The target is bacterial photoactive yellow protein.

Target sequence: MNTLAFGKTDVENVLSKMNDAQLNKLAFGAIELDATGKILKYNAVEGAITGRDPKAVIGKSFFTEVAPCTNRPEFKGVFDAGVRSKNLNTMFEYVFDHQMKPTKVKIHMKRAISGDTYWVFVKRV

Starting nanobody, numbered sequentially along its chain: DVQLVESGGGLVQPGGSLRLSCAASESYFRIYVMAWYRQGPGEQRELVAVILNDGSTVYADSVKGRFTISRDNAKNMVYLLMSNLRPEDTAVYYCNRLGETPWGQGTQVTVSS

Computed backbone of the complex, before any changes:
């Protein structure tokens, strides 16, 4: 199993060294987005939370295609503000409910070590 | 174990200003997105403004340009400066971490002559 905890301070540094198989062994959902919200990575834990096939969502728009329930100020607004500031590292709670049972989750958004992409980490509350 | 205390509400005339304050414990505050919500009589609670831990902000369209959210991380304080107040802004205002419960008691803002 992995030892990396949700919300750990240096999570983006640890994840920068992980392949997809290692991401799938995390205890939490992990999504990597580009600045526009295109899905670059989507691990198996997130797929189990949301009922999405991780392979099928790569390259799709998170906010308009895969998770339109997140296209709101409380989620996309926070993401976009963090992208503009180039200092995204924050937490909040949200309810995912698009084509799934409504599920309350804790979200940790963090700018990736590369600076060009952004992590969205997800765990059930 | 969590203390969120909203204050600064009151009665104000249309066009007036108020500054709301929210005091939170350090552990409650740290990297969390903080938000102000409001709930008018018989209405659902609605988001007013969001502030990220780095000071970046998001506003509801209904208050954009009139309200300013800010935070002082050293004092674990969040503020809402409300300007050009309208009767429609009358509500109980609540501060919390974005998306979380439970709610504090809130602070009443009444905009009336």
């Amino acid at each position: 199993m992995n030892t990396l905890a949700f919300g750990k301070t240096d999570v983006e540094n640890v994840l920068s060294k992980m392949n997809d198989a290692q991401l799938n062994k995390l205890a939490f959902g992990a999504i990597e987005l580009d600045a526009t919200g295109k899905i670059l990575k989507y691990n198996a834990v997130e797929g189990a939370i949301t009922g999405r096939d991780p392979k099928a969502v790569i390259g799709k728009s998170f906010f308009t295609e895969v998770a339109p329930c997140t296209n709101r100020p409380e989620f996309k607004g926070v993401f976009d503000a963090g992208v503009r500031s180039k200092n995204l590292n924050t937490m909040f709670e949200y309810v995912f409910d698009h084509q799934m049972k409504p599920t309350k989750v804790k979200i940790h958004m963090k700018r990736a070590i590369s600076g060009d992409t952004y992590w969205v980490f997800v765990k059930r509350v | 174990d969590v203390q969120l205390v909203e204050s600064g509400g009151g009665l104000v005339q249309p066009g007036g200003s108020l500054r709301l304050s929210c005091a939170a414990s350090e552990s409650y505050f740290r990297i969390y997105v903080m938000a102000w919500y409001r709930q008018g009589p018989g209405e659902q609670r609605e988001l007013v403004a969001v502030i990220l831990n780095d000071g970046s902000t998001v506003y509801a369209d209904s208050v954009k340009g009139r309200f300013t959210i800010s935070r002082d991380n050293a004092k674990n304080m969040v503020y809402l400066l409300m300007s050009n107040l309208r009767p429609e802004d009358t509500a109980v205002y609540y501060c919390n971490r974005l998306g979380e419960t439970p709610w504090g008691q809130g602070t009443q803002v009444t905009v009336s002559s």

Every structure and every change in binding described here is a computed prediction, not a measurement.

We begin with N53T/D54G/L98A, and the predicted consequence is greatly weakened binding. In the starting binder, N53 and D54 of CDR2 hydrogen-bond to the target, N53 to T90 and the backbone of N89, and D54 to S85. L98 of CDR3 rests against target E74 and F92 and pairs its backbone with E93. The variant has no reliable pose, so we can only infer that shortening these side chains removes too much support. The starting sequence remains our working design.

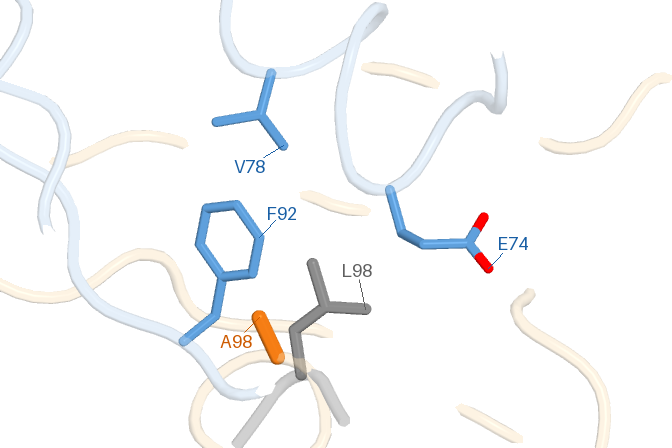
Binder edit L98A beside target E74, V78 and F92, with the old side chain gray, the new one orange and target residues blue. The close-ups each come from a single predicted structure, whose polar contacts are dashed; only those that persist from model to model count as bonds in the text.

In the next design, L52Y/S56Y/T57Y is predicted to render the binder far less sticky toward the target. Binder L52 sits against target V78, A81 and T90, while S56 and T57 only graze the helix around A81. Three tyrosines may be more than this part of CDR2 can accommodate, although no trustworthy placement emerges to check that. We keep none of them.

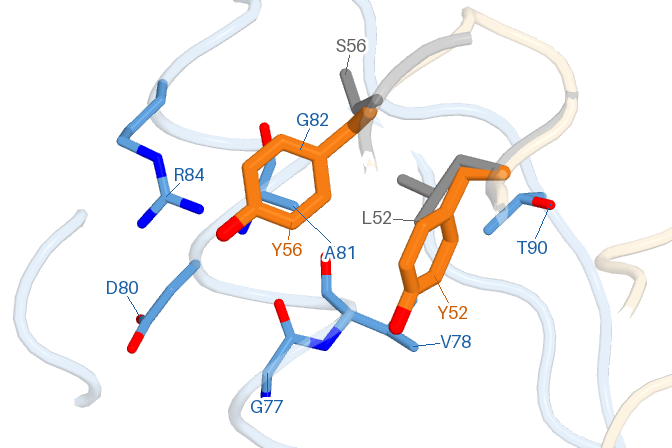
L52Y/S56Y laid onto the earlier pose, near target V78, A81, R84 and T90.

The binder with V33A/N53D/E100D should bind much more avidly than the working design. In CDR1, A33 gives up valine's contacts with target V78, T90 and F92 but keeps the backbone hydrogen bonds to T90 and M91. D53 loses the asparagine's hydrogen bonds, and binder L52 loses touch with target A81. D100 no longer presses against target E93, though the two negative charges stay close.

These are mostly losses, so the contacts do not readily explain the gain. Perhaps smaller side chains relieve crowding along the target's strand, but we cannot credit any single edit. All three go forward into the new working design.

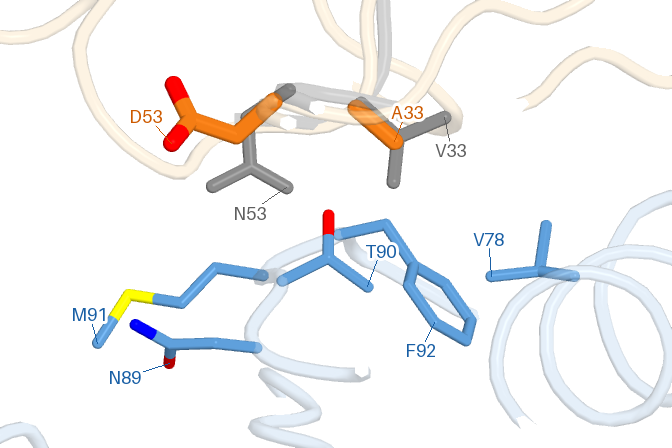
V33A/N53D with target V78, N89, T90, M91 and F92.

Now take Y28N/I31D/D100G, whose computed consequence is much weaker binding. Binder position 28 has no lasting target contact before or after. D31 keeps the backbone pairing with target M91 but loses isoleucine's side-chain contact there and the hydrogen bond to T90. G100 removes an acid from beside target E93, which gains a salt bridge to binder R97. That mixed picture does not clearly account for so large a drop. The working design stands.

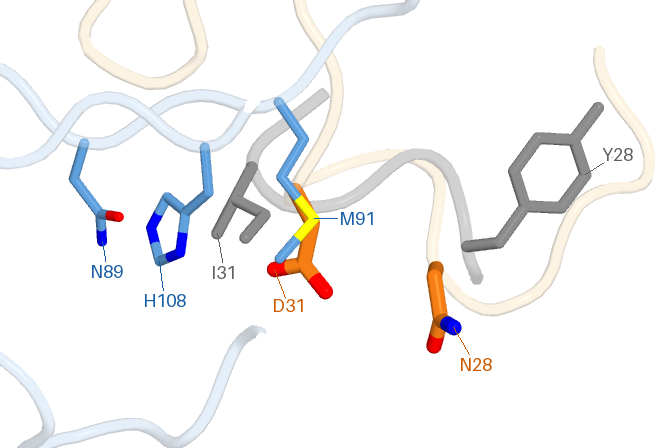
I31D/Y28N with target N89, M91 and H108.

In the following design, D54E/V58Y/L98F/T101S makes the binder far less sticky in the prediction. Before, D54 hydrogen-bonds to target S85, V58 lies against P73 and G77, L98 meets E74 and F92, and T101 hydrogen-bonds to K104. Afterward, the binder is modelled at a different site: E54 reaches target Q22, Y58 meets V14 and K17, F98 lies among V11, V14, M18 and L26, and S101 bonds to K123. New hydrophobic contacts evidently need not make up for the original interface, and we leave these edits behind.

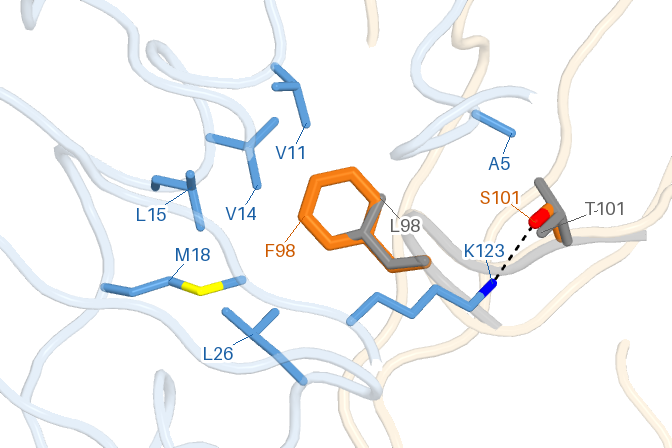
L98F/T101S with the old binder laid onto the new pose, near target V11, V14, M18, L26 and K123.

With Y32W/A33V/G99R, the binder should bind much less avidly than the working design. Binder Y32 had rested on target M91, A33 had bonded to the same strand, and G99 had skimmed E93 and K104. The variant cannot be placed with confidence. The starting binder docks with valine at 33, so the bulky tryptophan and arginine are the likelier suspects, though neither is tested alone. Nothing carries forward.

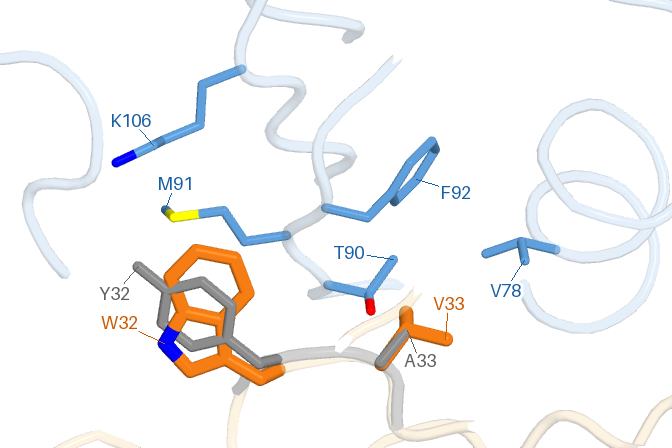
A33V/Y32W with target V78, T90, M91, F92 and K106.

For L52M/D53Y/G99N, the predicted consequence is sharply weakened binding. M52 keeps leucine's contacts with target V78 and T90, and Y53 adds a backbone hydrogen bond to T90. N99 reaches E74, E93 and Y94, bonding to the backbones of the first two. But look at the rest of the binder: L98 loses its backbone pairing with target E93, framework L47 leaves E74, and D54 trades S85 for the backbone of N89. The new contacts seem to come at the expense of more valuable ones, so the working design stays.

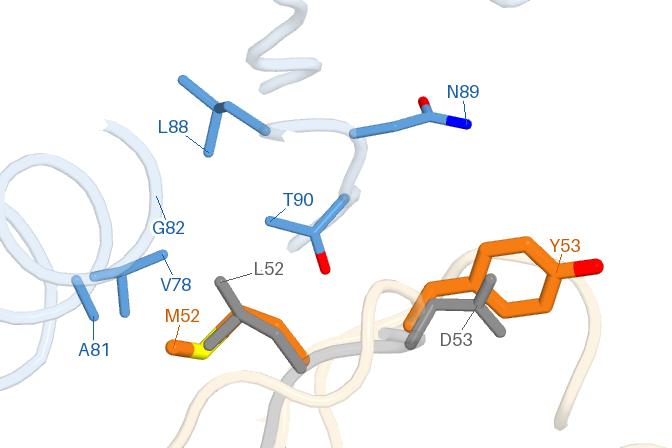
L52M/D53Y with target V78, A81, N89 and T90.

In another design, Y32E/D53E/L98I/G99N is expected to leave the binder far less sticky. No dependable pose is found. Glutamate puts a charge where the Y32 ring met target M91, and isoleucine branches next to the backbone that paired with E93. Either could hurt, as could filling out G99 or lengthening D53, which only brushed target N89. We discard the set.

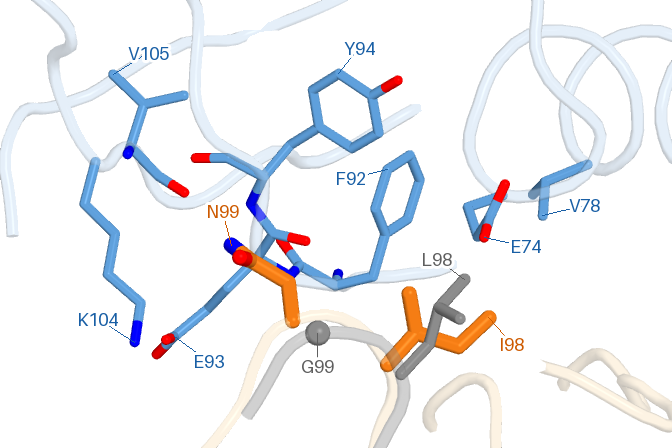
G99N/L98I laid onto the earlier pose, near target E74, F92, E93 and K104.

The binder carrying I31L/L98G/G99Y should bind far less avidly than the working design. Leucine is a mild replacement for I31 beside target M91. The CDR3 edits are more drastic, stripping away the side chain that met E74 and F92 and putting a ring on the neighboring glycine. They are the more plausible cause, but the complex is too uncertain to say, and we keep the working design.

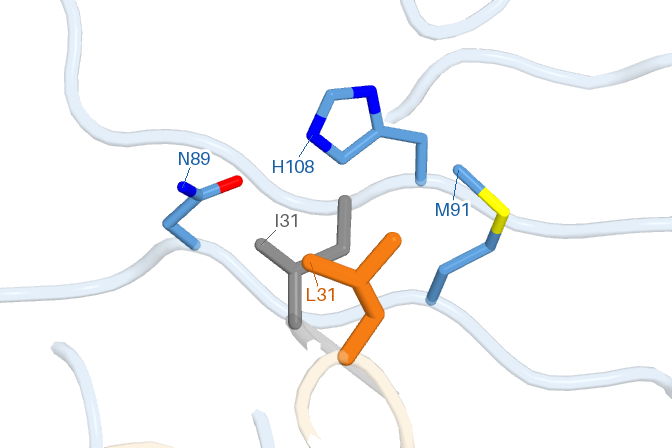
I31L with target N89, M91 and H108.

Next comes A33F/V50G/D54I/T57W, and the modelled consequence is a large loss of binding. Phenylalanine may crowd the place where binder A33 bonds to target T90 and M91, and isoleucine cannot make D54's side-chain hydrogen bond to S85. Binder V50 and T57 had only glancing contact with the target's helix. With no credible pose these remain inferences, and the edits are dropped.

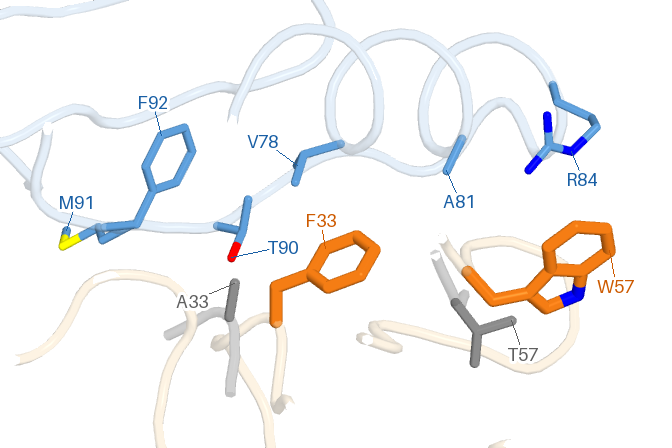
A33F/T57W with target V78, A81, R84, T90 and F92.

In this design, Y32K/L52F/V58W/L98Y is predicted to make the binder much less sticky. Lysine replaces the ring against target M91. Aromatics replace the aliphatic side chains that met V78 and T90, P73 and G77, and E74 and F92. The binder finds no convincing position, which suggests that these surfaces may not have room for so much bulk. The working design is unchanged.

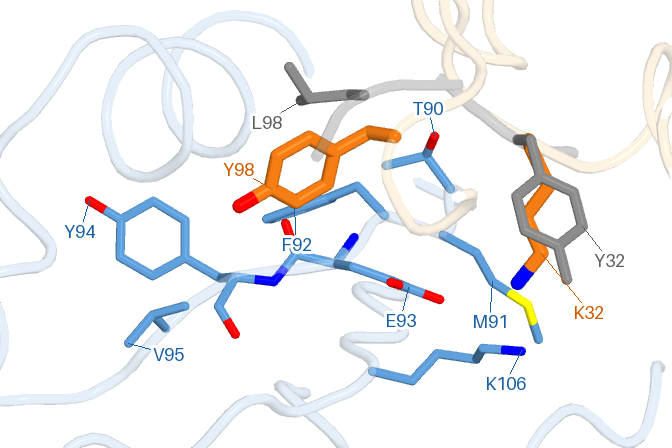
L98Y/Y32K laid onto the earlier pose, near target M91, F92, E93 and K106.

The binder with I31D/D53N/D100G/T101E should bind more avidly than the working design. The restored N53 hydrogen-bonds to target T90 and nestles against it, while D31 retains only its backbone pairing with M91. G100 takes away the negative charge next to target E93. E101 loses threonine's hydrogen bond to K104, but the backbone of binder G99 now bonds to that lysine.

Notice that I31D and D100G also appeared with Y28N, where predicted binding fell steeply. Their company matters: the difference lies in keeping Y28, restoring N53, adding E101, or some combination. All four edits enter the working design.

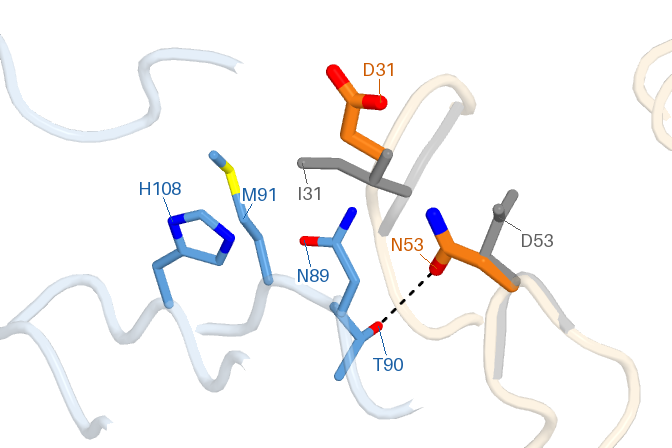
I31D/D53N with target N89, T90, M91 and H108.

For V50A/G99N/G100L, the computed consequence is severely weakened binding. Binder V50 only grazed target V78, but the two glycines lie where CDR3 bonds to K104 and passes E93. Glycine allows backbone shapes that other residues resist, so replacing both may distort the loop. No reliable pose is available to confirm this, and we keep the working design.

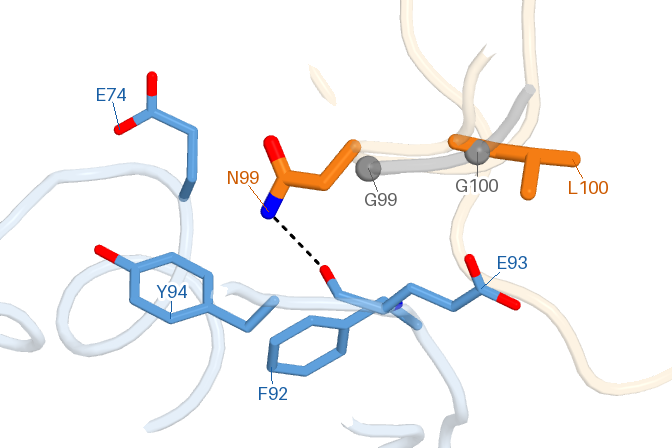
G99N/G100L with target E74, F92, E93 and Y94.

In the design with L52A/D54H/S56R, the binder is predicted to be far less sticky. A52 still meets target T90 but no longer reaches V78. H54 hydrogen-bonds to N89 instead of S85, and R56 leans on S85. Meanwhile, binder Y32 loses a hydrogen bond to target K106, and N53 now bonds to T90 through the backbone. The added polar contacts apparently do not repay what is lost, so these edits are set aside.

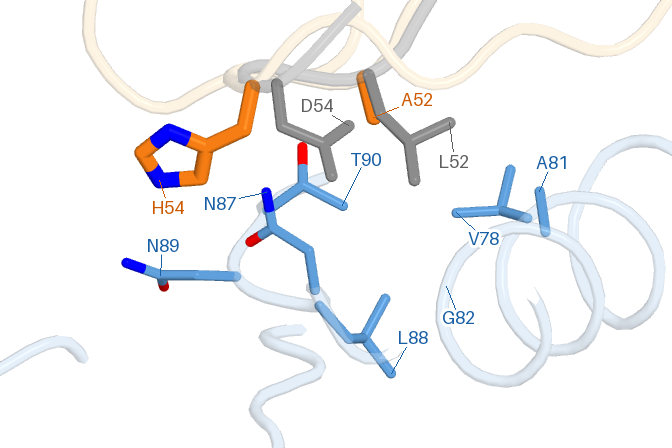
L52A/D54H with target V78, A81, N87, N89 and T90.

With D31Y/L52V/V58A, the binder should bind much less avidly than the working design. The CDR2 edits shorten side chains that reached target V78 and T90, and P73 and G77. Tyrosine adds bulk where D31 paired with M91 through its backbone. Lost hydrophobic contact is a reasonable guess, but the placement is uncertain. We retain none of these edits.

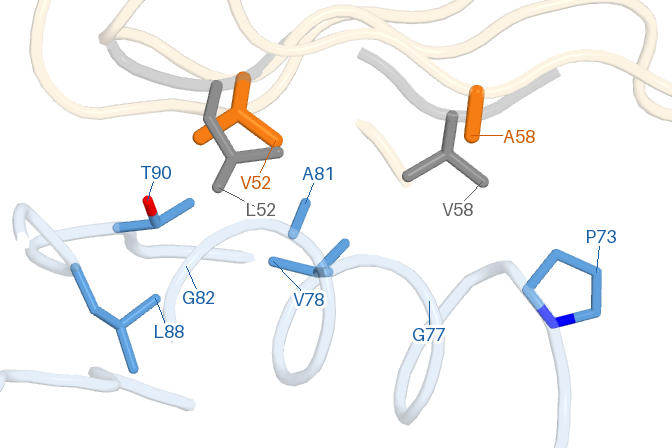
L52V/V58A with target P73, G77, V78 and T90.

For D31T/A33P/L98R/G100Y, the predicted consequence is much weaker binding. Proline lacks the backbone NH that alanine can offer along target T90 and M91. Arginine brings a charge to where L98 met E74 and F92, and T31 and Y100 alter the residues beside M91 and E93. No well-defined complex emerges to separate these effects, and the working design stays.

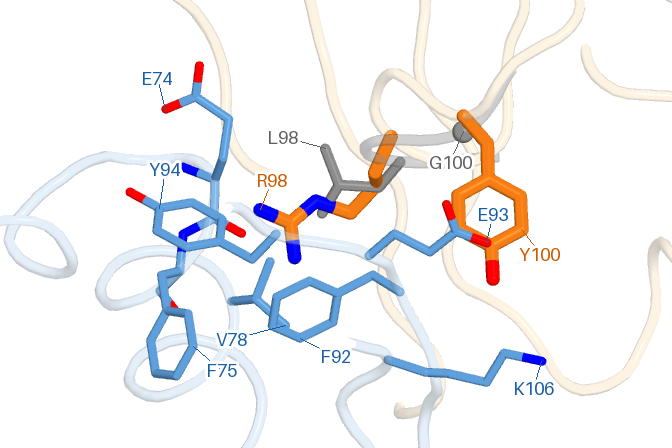
L98R/G100Y laid onto the earlier pose, near target E74, F92, E93 and Y94.

The best design overall therefore differs from the start by I31D/V33A/E100G/T101E. It has a confidently modelled interface and is predicted to bind far better than the starting nanobody.

Final sequence: DVQLVESGGGLVQPGGSLRLSCAASESYFRDYAMAWYRQGPGEQRELVAVILNDGSTVYADSVKGRFTISRDNAKNMVYLLMSNLRPEDTAVYYCNRLGGEPWGQGTQVTVSS

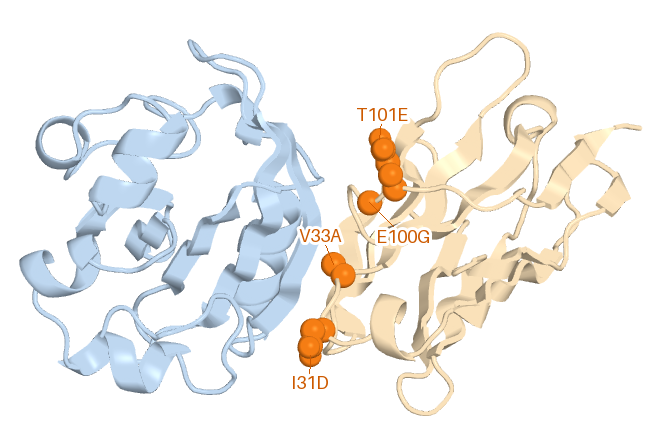
The whole final complex, with the target pale blue, the binder pale orange and side chains that differ from the start as orange spheres.

So what does this target want? The predictions favor a binder that pairs its backbone with the target's strand from T90 to E93, using binder positions 31, 33 and 98. Alanine suffices at 33, and position 31 can do without a hydrophobic side chain. Beside them, binder Y32 covers target M91 and F92 and hydrogen-bonds to K106.

They also favor moderately sized aliphatic side chains: binder L52 against target V78 and T90, V58 against P73 and G77, L98 against E74 and F92, and framework L47 against E74. Short polar residues suit binder 53 and 54, with asparagine bonding to target T90 and aspartate to S85. Glycines at 99 and 100 appear to let CDR3 reach target K104 without placing an acid against E93.

The predictions argue against loading CDR2 with aromatics, shrinking or enlarging the leucines at 52 and 98, adding side chains at 99, or gaining contacts at the cost of the backbone pairing. Because every edit comes in a group, these are preferences drawn from combinations, and no single position's effect is isolated.